Antibody Fv variants against an XRE family transcriptional regulator

The target was an XRE family transcriptional regulator from Massilia, or possibly one domain of it: MSTTTTDRKFVTIDVNNPAYNVGELLDTVMAKLAVKNDAALSRELGVSPTIVSNIRNVKVALSAAMMIRIHDVADMSITTIRSFLIAPPK

Starting Fv, numbered sequentially along each chain: VH: EVQLVQSGAEVKKPGESLKISCKGSGYNFILSMIGWVRQMPGKGLEWMGIIRVFDSETRYSPSFQGQVTISADKSITTAYLQWSSLKASDTAMYYCARTRYRQGIWYFELWGQGTLVTVSS VL: DIVMTQTPLSSPVTLGQPASISCRSSQSVTDDDGDSYLSWLQQRPGQPPRLLIYEGSKRFSGVPDRFSGSGAGTDFTLKISRVEAEDVGVYYCMQTYTGPWTFGGGTKVEIK

The predicted pose of the binder on its target:
Amino acid sequence: MSTTTTDRKFVTIDVNNPAYNVGELLDTVMAKLAVKNDAALSRELGVSPTIVSNIRNVKVALSAAMMIRIHDVADMSITTIRSFLIAPPK
Amino acid sequence: EVQLVQSGAEVKKPGESLKISCKGSGYNFILSMIGWVRQMPGKGLEWMGIIRVFDSETRYSPSFQGQVTISADKSITTAYLQWSSLKASDTAMYYCARTRYRQGIWYFELWGQGTLVTVSS
Amino acid sequence: DIVMTQTPLSSPVTLGQPASISCRSSQSVTDDDGDSYLSWLQQRPGQPPRLLIYEGSKRFSGVPDRFSGSGAGTDFTLKISRVEAEDVGVYYCMQTYTGPWTFGGGTKVEIK
């Protein structure tokens, strides 16, 4: 077989999964952008501080739109970003 | 969960090259920032540098800039510390540590067991 | 570079008695928000370092409550309220306020 096929082609992000480490993602983005706090991160991402706070506190799931913003602003691949949020393939 | 397992002790002669490893377990290793710390026999700790694994961005302490190379291979979840030409003064214990950044503050939360490097003729 | 100076160099202590270790930095490692970029590490004989205290005073997960950190600016203290045999080792402070990151010279805690 010339390719690896996963059984998670359309994986839905589950915020209750232990692999959902959105706080670590945001802290990693902050380190890469050299910003100290969520307010500064929100300015870099072009979103309100409330949106970043709600994501960090898991009041809302990280959206696909936000993943694209992180990809563009922090030069992080979508695969890397998703690695913080879903369990690795078996 | 990340565990850091370092390569075994090395006995080398001056002028030889060496590459020691720090292997992380778990898929989150590519998300890690790995620092290297030297401890000369009977001495304290010295920060050598740090690498961000997913993009290989590396920063060195000025005392070690040009003296060692820090690198990573995310496909095998491993960071490296490398010398092109060892000196007797490189004899030391070398630790890797997973470094965290949270709300502007860096700290070293998880340490490897250390790799003893002995350089003698 | 920020020089970190620890005192004492050696702290022999009777079991069950307190120990106090000082760390002074050549310039402030506390920012305008009051956040301190100071960690304390423990290195038991023959073992790698382990994190005890971060952000000057926050105890890391699994660290007994007999360890406490305090201080700000240029002056920080690690206290062990009642020294146990397992507390023997060398204690280091470390600043991450500005690069290069630097350690104190270490304080050896031992039982007398």

Binding was never measured; all structures and outcomes here are computed predictions.

The first variant combined heavy-chain p.Arg102Gln and p.Gly104Ser in CDR-H3. Arg102 had grazed target Asp27, and Gly104 had formed a backbone-to-backbone hydrogen bond with target Lys36. Predicted affinity was far lower than for the starting design, which remained the baseline. No reliable pose emerged. The loop may need glycine's flexibility to meet the target backbone, but neither substitution was tested alone.

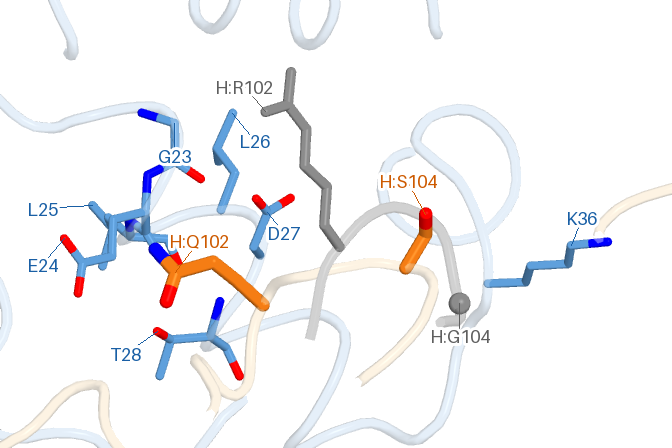
Heavy-chain p.Arg102Gln and p.Gly104Ser overlaid on the baseline pose near target Asp27 and Lys36, with old side chains gray, new ones orange and target residues blue. Throughout, dashed lines are the polar contacts of just the one model drawn; a bond that most other predictions lack is treated as absent in the text.

Light-chain p.Asp33Tyr and p.Asp35Glu replaced two CDR-L1 aspartates that formed salt bridges with target Lys36. Predicted binding was greatly reduced. The Fv could not be placed with confidence; one possibility is that the larger side chains fitted poorly around the lysine.

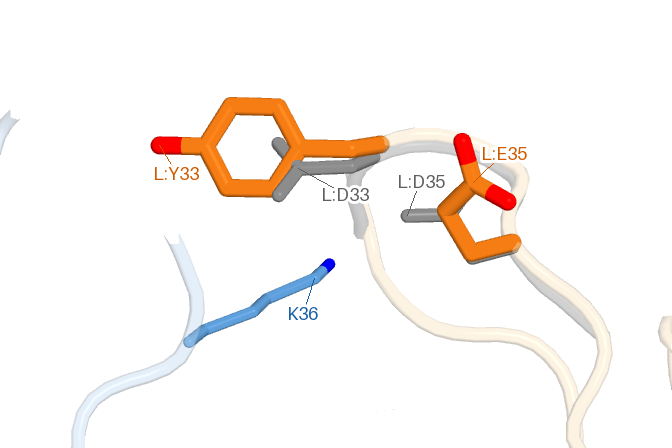
Light-chain p.Asp33Tyr and p.Asp35Glu overlaid on the baseline pose beside target Lys36.

In CDR-H1, heavy-chain p.Tyr27Arg exchanged a ring that rested against target Pro88. Predicted affinity decreased sharply, and the binding geometry became uncertain. Aromatic rings stack well on proline, and a flexible, charged arginine probably could not supply the same flat surface.

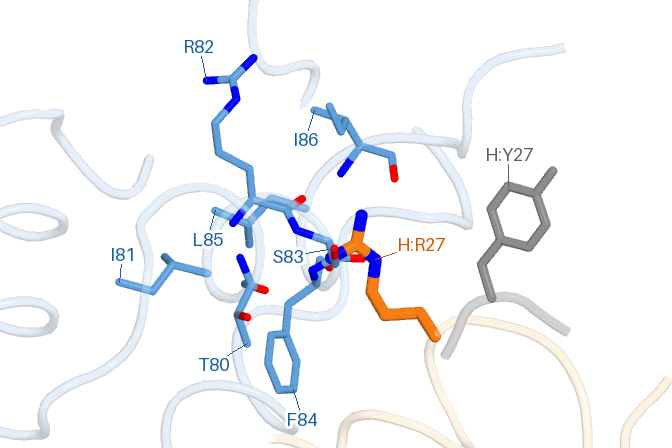
Heavy-chain p.Tyr27Arg overlaid on the baseline pose near target Thr80 through Ile86.

Heavy-chain p.Ile30Glu put an acid in CDR-H1 where isoleucine had brushed target Ser83. Predicted binding improved, and this variant became the baseline. Glu30 only skimmed target Thr80, while in CDR-H3 heavy-chain Gln103 gained packing against target Met30 and Arg56. A polar side chain may suit this hydroxyl-bearing patch, although the local contacts did not explain the gain.

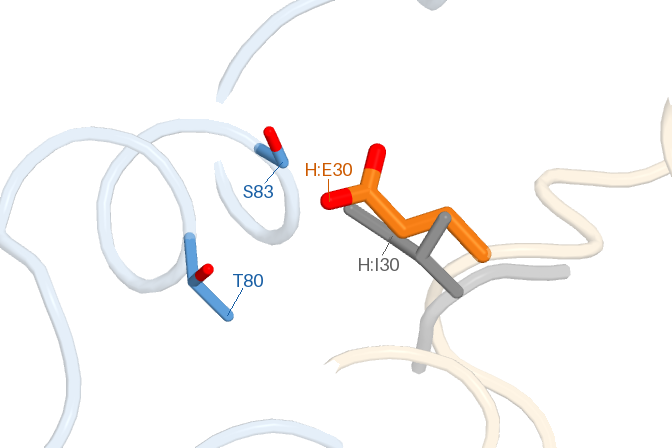
Heavy-chain p.Ile30Glu with target Thr80 and Ser83.

Next, heavy-chain p.Trp106Met replaced the CDR-H3 tryptophan lying against target Ala31. Predicted affinity was much lower, with no dependable arrangement of the complex. Alanine leaves a shallow surface on a helix, which a broad, rigid indole probably covered better than a slender methionine.

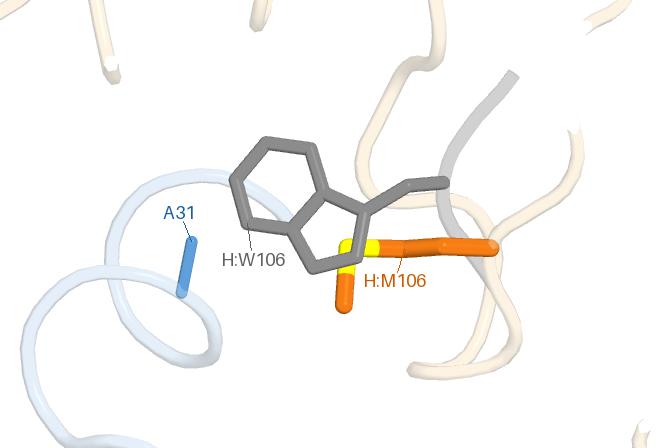
Heavy-chain p.Trp106Met with target Ala31.

Heavy-chain p.Asn28Val changed a CDR-H1 residue that hydrogen-bonded to the backbone of target Ser83. A large decrease in predicted affinity followed, and the pose was unresolved. Valine's side chain cannot form hydrogen bonds, so loss of that anchor was a plausible cause.

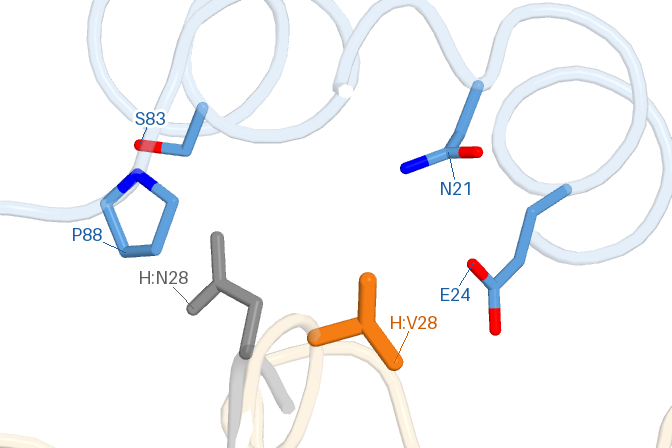
Heavy-chain p.Asn28Val overlaid on the baseline pose near target Ser83 and Pro88.

Light-chain p.Asp31Asn neutralized another CDR-L1 salt-bridge partner of target Lys36. Predicted binding was essentially unchanged, and the substitution was not kept. Asn31 made no stable target contact, and light-chain Asp33 and Asp35 lost their bridges to the lysine too. These charge pairs apparently contributed little, perhaps because water competes for them. Lost salt bridges alone were therefore unlikely to explain the earlier light-chain result.

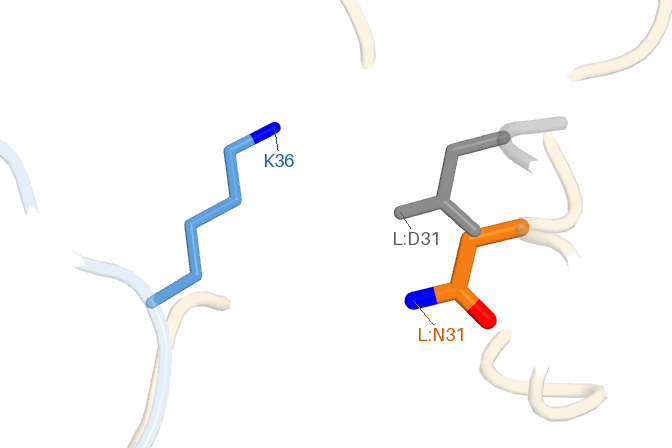
Light-chain p.Asp31Asn with target Lys36.

Heavy-chain p.Arg52Gln and p.Tyr101Phe were made together. Arg52 in CDR-H2 had lain against target Lys32 despite their like charges; Tyr101 in CDR-H3 had covered target Met30 and Ala31 and hydrogen-bonded to the backbone of target Val35. Predicted affinity decreased steeply. Gln52 made only glancing contact with target Thr28, while Phe101 kept the packing but lacked the hydrogen bond. The missing hydroxyl, the lost arginine packing or both may have outweighed any relief of repulsion.

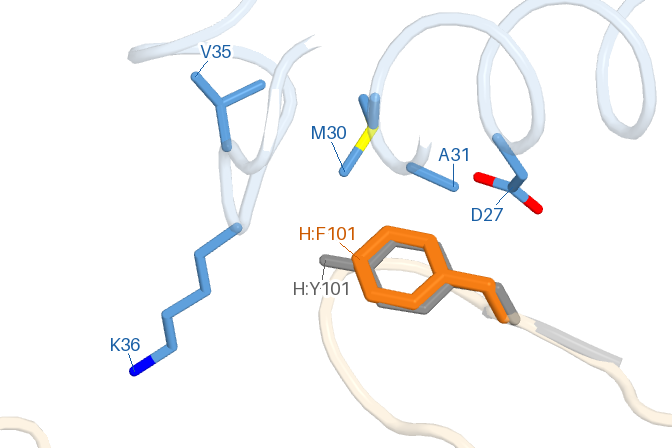
Heavy-chain p.Tyr101Phe with target Met30, Ala31 and Val35.

Heavy-chain p.Leu31Ile and p.Ser32Tyr altered neighbors in CDR-H1. Leu31 had touched target Ser83 and Phe84, whereas Ser32 had no consistent partner. Predicted affinity was higher, and both substitutions entered the baseline. Ile31 now met target Asn21, Glu24 and Phe84, and Tyr32 leaned on target Glu24. Heavy-chain Phe54 also reached target Phe84, while heavy-chain Arg98 lost its salt bridge to target Glu24. Broader packing seemed to more than repay that loss, though neither substitution could be credited alone.

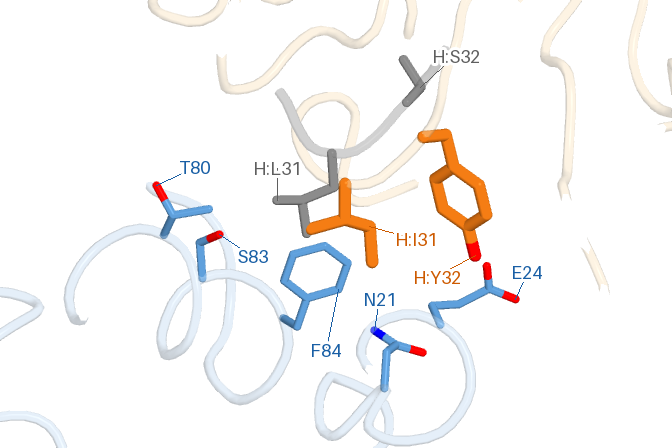
Heavy-chain p.Leu31Ile and p.Ser32Tyr with target Asn21, Glu24, Ser83 and Phe84.

At the same positions, heavy-chain p.Ile31Val and p.Tyr32Arg replaced the side chains covering target Asn21, Glu24 and Phe84. Predicted binding was reduced. Val31 sat against target Ser83 and Phe84, and Arg32 formed a salt bridge with target Glu24. Heavy-chain Glu30 and Gln103 gained hydrogen bonds to target Thr80 and Asp27, respectively, but heavy-chain Phe54 lost target Phe84. This suggested that close packing mattered more here than added polar bonds.

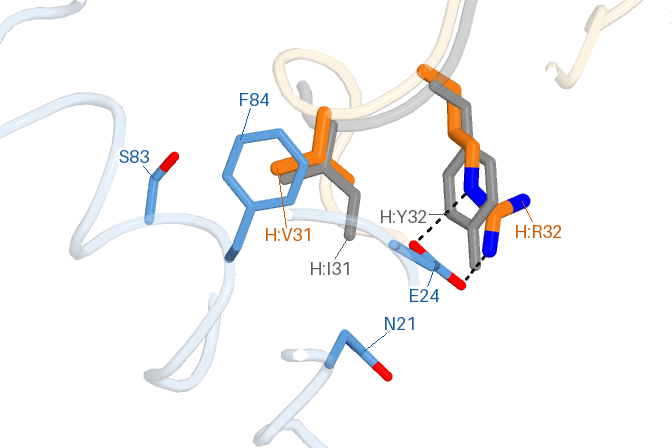
Heavy-chain p.Ile31Val and p.Tyr32Arg with target Asn21, Glu24, Ser83 and Phe84.

Another variant paired heavy-chain p.Phe54Leu with light-chain p.Asp35Glu. Phe54 in CDR-H2 had nestled among target Thr28, Met76, Thr80 and Phe84, and Asp35 had bridged to target Lys36. The pair gave far lower predicted affinity. Leu54 retained only target Thr80 and Phe84, and Glu35 had no lasting contact. Leucine was probably too small to span the patch, but the light-chain substitution, also present in an earlier large loss, may have contributed.

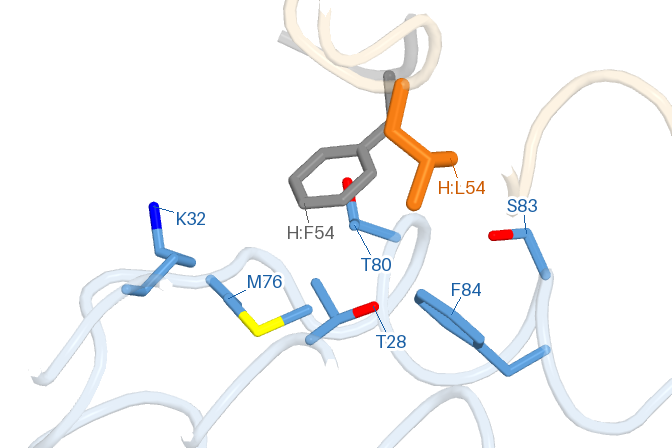
Heavy-chain p.Phe54Leu with target Thr28, Met76, Thr80 and Phe84.

Heavy-chain p.Asn28Thr replaced the asparagine that bonded to the backbone of target Ser83 and rested on target Pro88. Predicted affinity decreased. Thr28 made only faint contacts with target Asn21, Ser83 and Pro88. Together with the valine result, this suggested that short, branched side chains, even polar ones, could not reproduce the amide's reach and geometry.

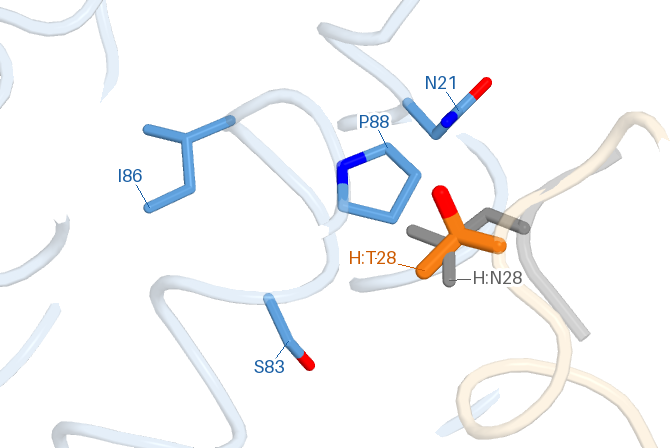
Heavy-chain p.Asn28Thr with target Asn21, Ser83 and Pro88.

Heavy-chain p.Tyr32Pro and p.Arg52Tyr changed residues that lay against target Glu24 and Lys32, respectively. Predicted binding was strongly reduced, and no trustworthy contacts could be assigned. Proline may have distorted CDR-H1, or the tyrosine ring may have fitted badly in CDR-H2.

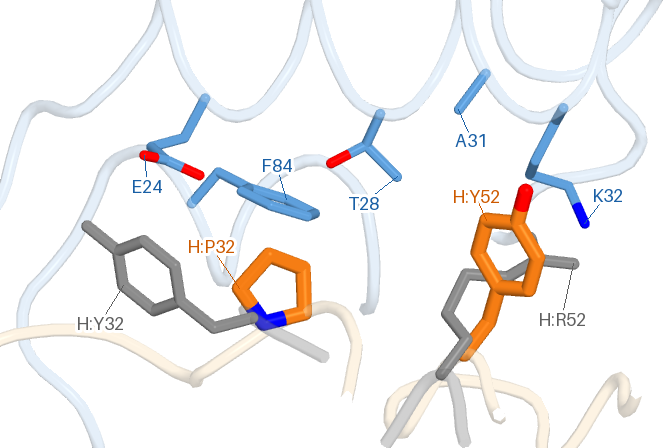
Heavy-chain p.Tyr32Pro and p.Arg52Tyr with target Glu24, Thr28 and Lys32.

In CDR-H3, heavy-chain p.Gln103Ile replaced a glutamine in contact with target Met30. The result was a much lower predicted affinity and an ill-defined complex. Although a hydrophobic residue might seem a natural partner for methionine, branching next to the backbone may have disturbed the loop, and isoleucine offered no polar tip.

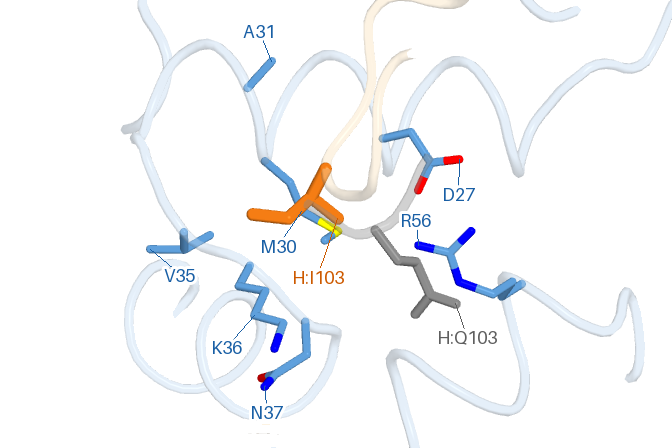
Heavy-chain p.Gln103Ile overlaid on the baseline pose near target Met30 and Arg56.

Heavy-chain p.Glu30Leu removed the acid that lightly touched target Ser83, while p.Arg52Asp in the same chain reversed the charge beside target Lys32. Predicted affinity decreased greatly, leaving no credible pose. Aspartate should complement lysine, but it may have been too short to replace arginine's packing. Returning heavy-chain position 30 to a hydrophobic residue could also have been costly.

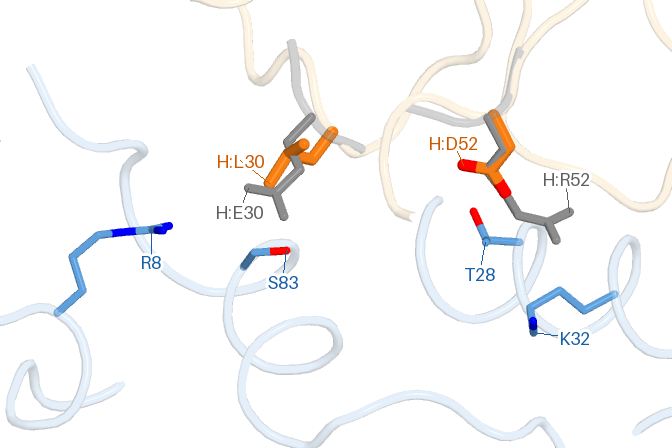
Heavy-chain p.Glu30Leu and p.Arg52Asp overlaid on the baseline pose near target Lys32 and Ser83.

Heavy-chain p.Tyr32Phe and p.Met33Tyr were combined in CDR-H1, where Tyr32 had leaned on target Glu24 and Met33 had lacked a regular target contact. Predicted affinity increased, making this the baseline. Phe32 kept the packing, so the hydroxyl appeared dispensable, and Tyr33 just reached target Thr28 and Ala31. The added ring may have filled space or supported nearby loops, but these small contact changes did not establish a cause.

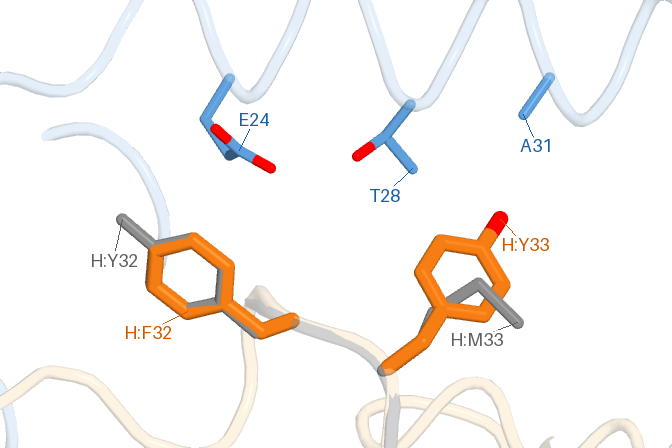
Heavy-chain p.Tyr32Phe and p.Met33Tyr with target Glu24, Thr28 and Ala31.

Heavy-chain p.Glu30Lys reversed the charge of a residue that by then hydrogen-bonded to target Ser83. Predicted binding was reduced, so glutamate stayed. Lys30 lay against the serine without that bond, suggesting that a hydrogen-bond acceptor suited this position better.

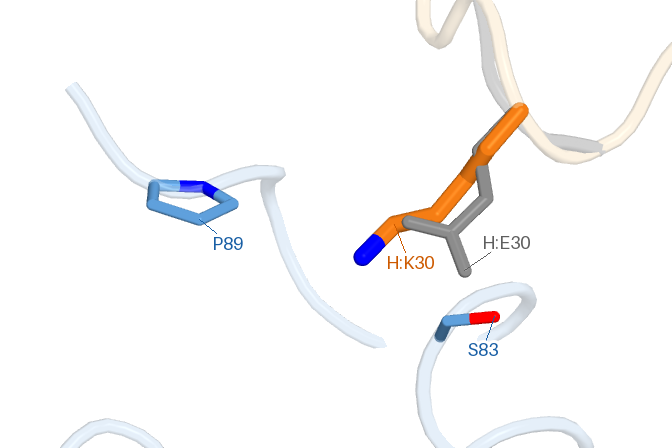
Heavy-chain p.Glu30Lys with target Ser83 and Pro89.

The best design overall carried heavy-chain p.Ile30Glu, p.Leu31Ile, p.Ser32Phe and p.Met33Tyr relative to the start. Its interface was confidently modelled and its predicted affinity was far higher.

Final sequence: VH: EVQLVQSGAEVKKPGESLKISCKGSGYNFEIFYIGWVRQMPGKGLEWMGIIRVFDSETRYSPSFQGQVTISADKSITTAYLQWSSLKASDTAMYYCARTRYRQGIWYFELWGQGTLVTVSS VL: DIVMTQTPLSSPVTLGQPASISCRSSQSVTDDDGDSYLSWLQQRPGQPPRLLIYEGSKRFSGVPDRFSGSGAGTDFTLKISRVEAEDVGVYYCMQTYTGPWTFGGGTKVEIK

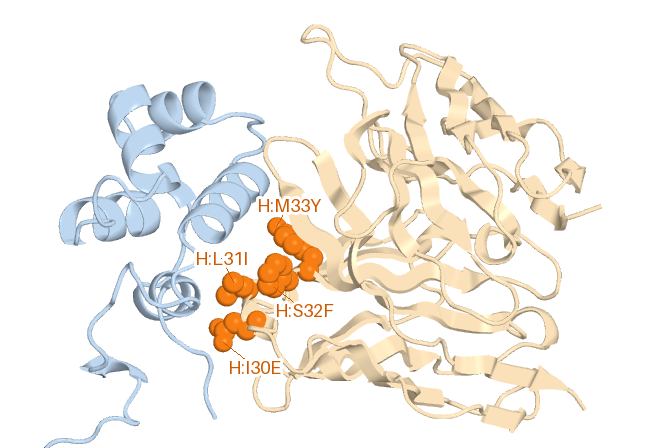
The final complex, with the target pale blue, the Fv pale orange and side chains that differ from the start as orange spheres.

Overall, the predictions favored heavy-chain aromatics against the target's helices: Phe54 over target Thr28, Met76, Thr80 and Phe84, Tyr101 over target Met30 and Ala31, and Trp106 on that same alanine. Around target Glu24, which formed a salt bridge with heavy-chain Arg100 in the final design, they favored packing by heavy-chain Ile31 and Phe32, with Tyr33 alongside. Among these positions, only Trp106 was varied alone.

The preferred polar contacts were hydrogen bonds from heavy-chain Asn28, Tyr101 and Gly104 to the target backbone at Ser83, Val35 and Lys36, and from heavy-chain Glu30 and Gln103 to target Ser83 and Asp38, respectively. The light-chain salt bridges to target Lys36 seemed less important, although both variants with larger side chains there fared poorly. The predictions argued against removing the rings at heavy-chain positions 27 and 106, placing short, branched residues at 28 or 103, and putting lysine at 30. They also gave no support for replacing heavy-chain Arg52 merely because it faced a lysine, though it was only ever changed together with another residue.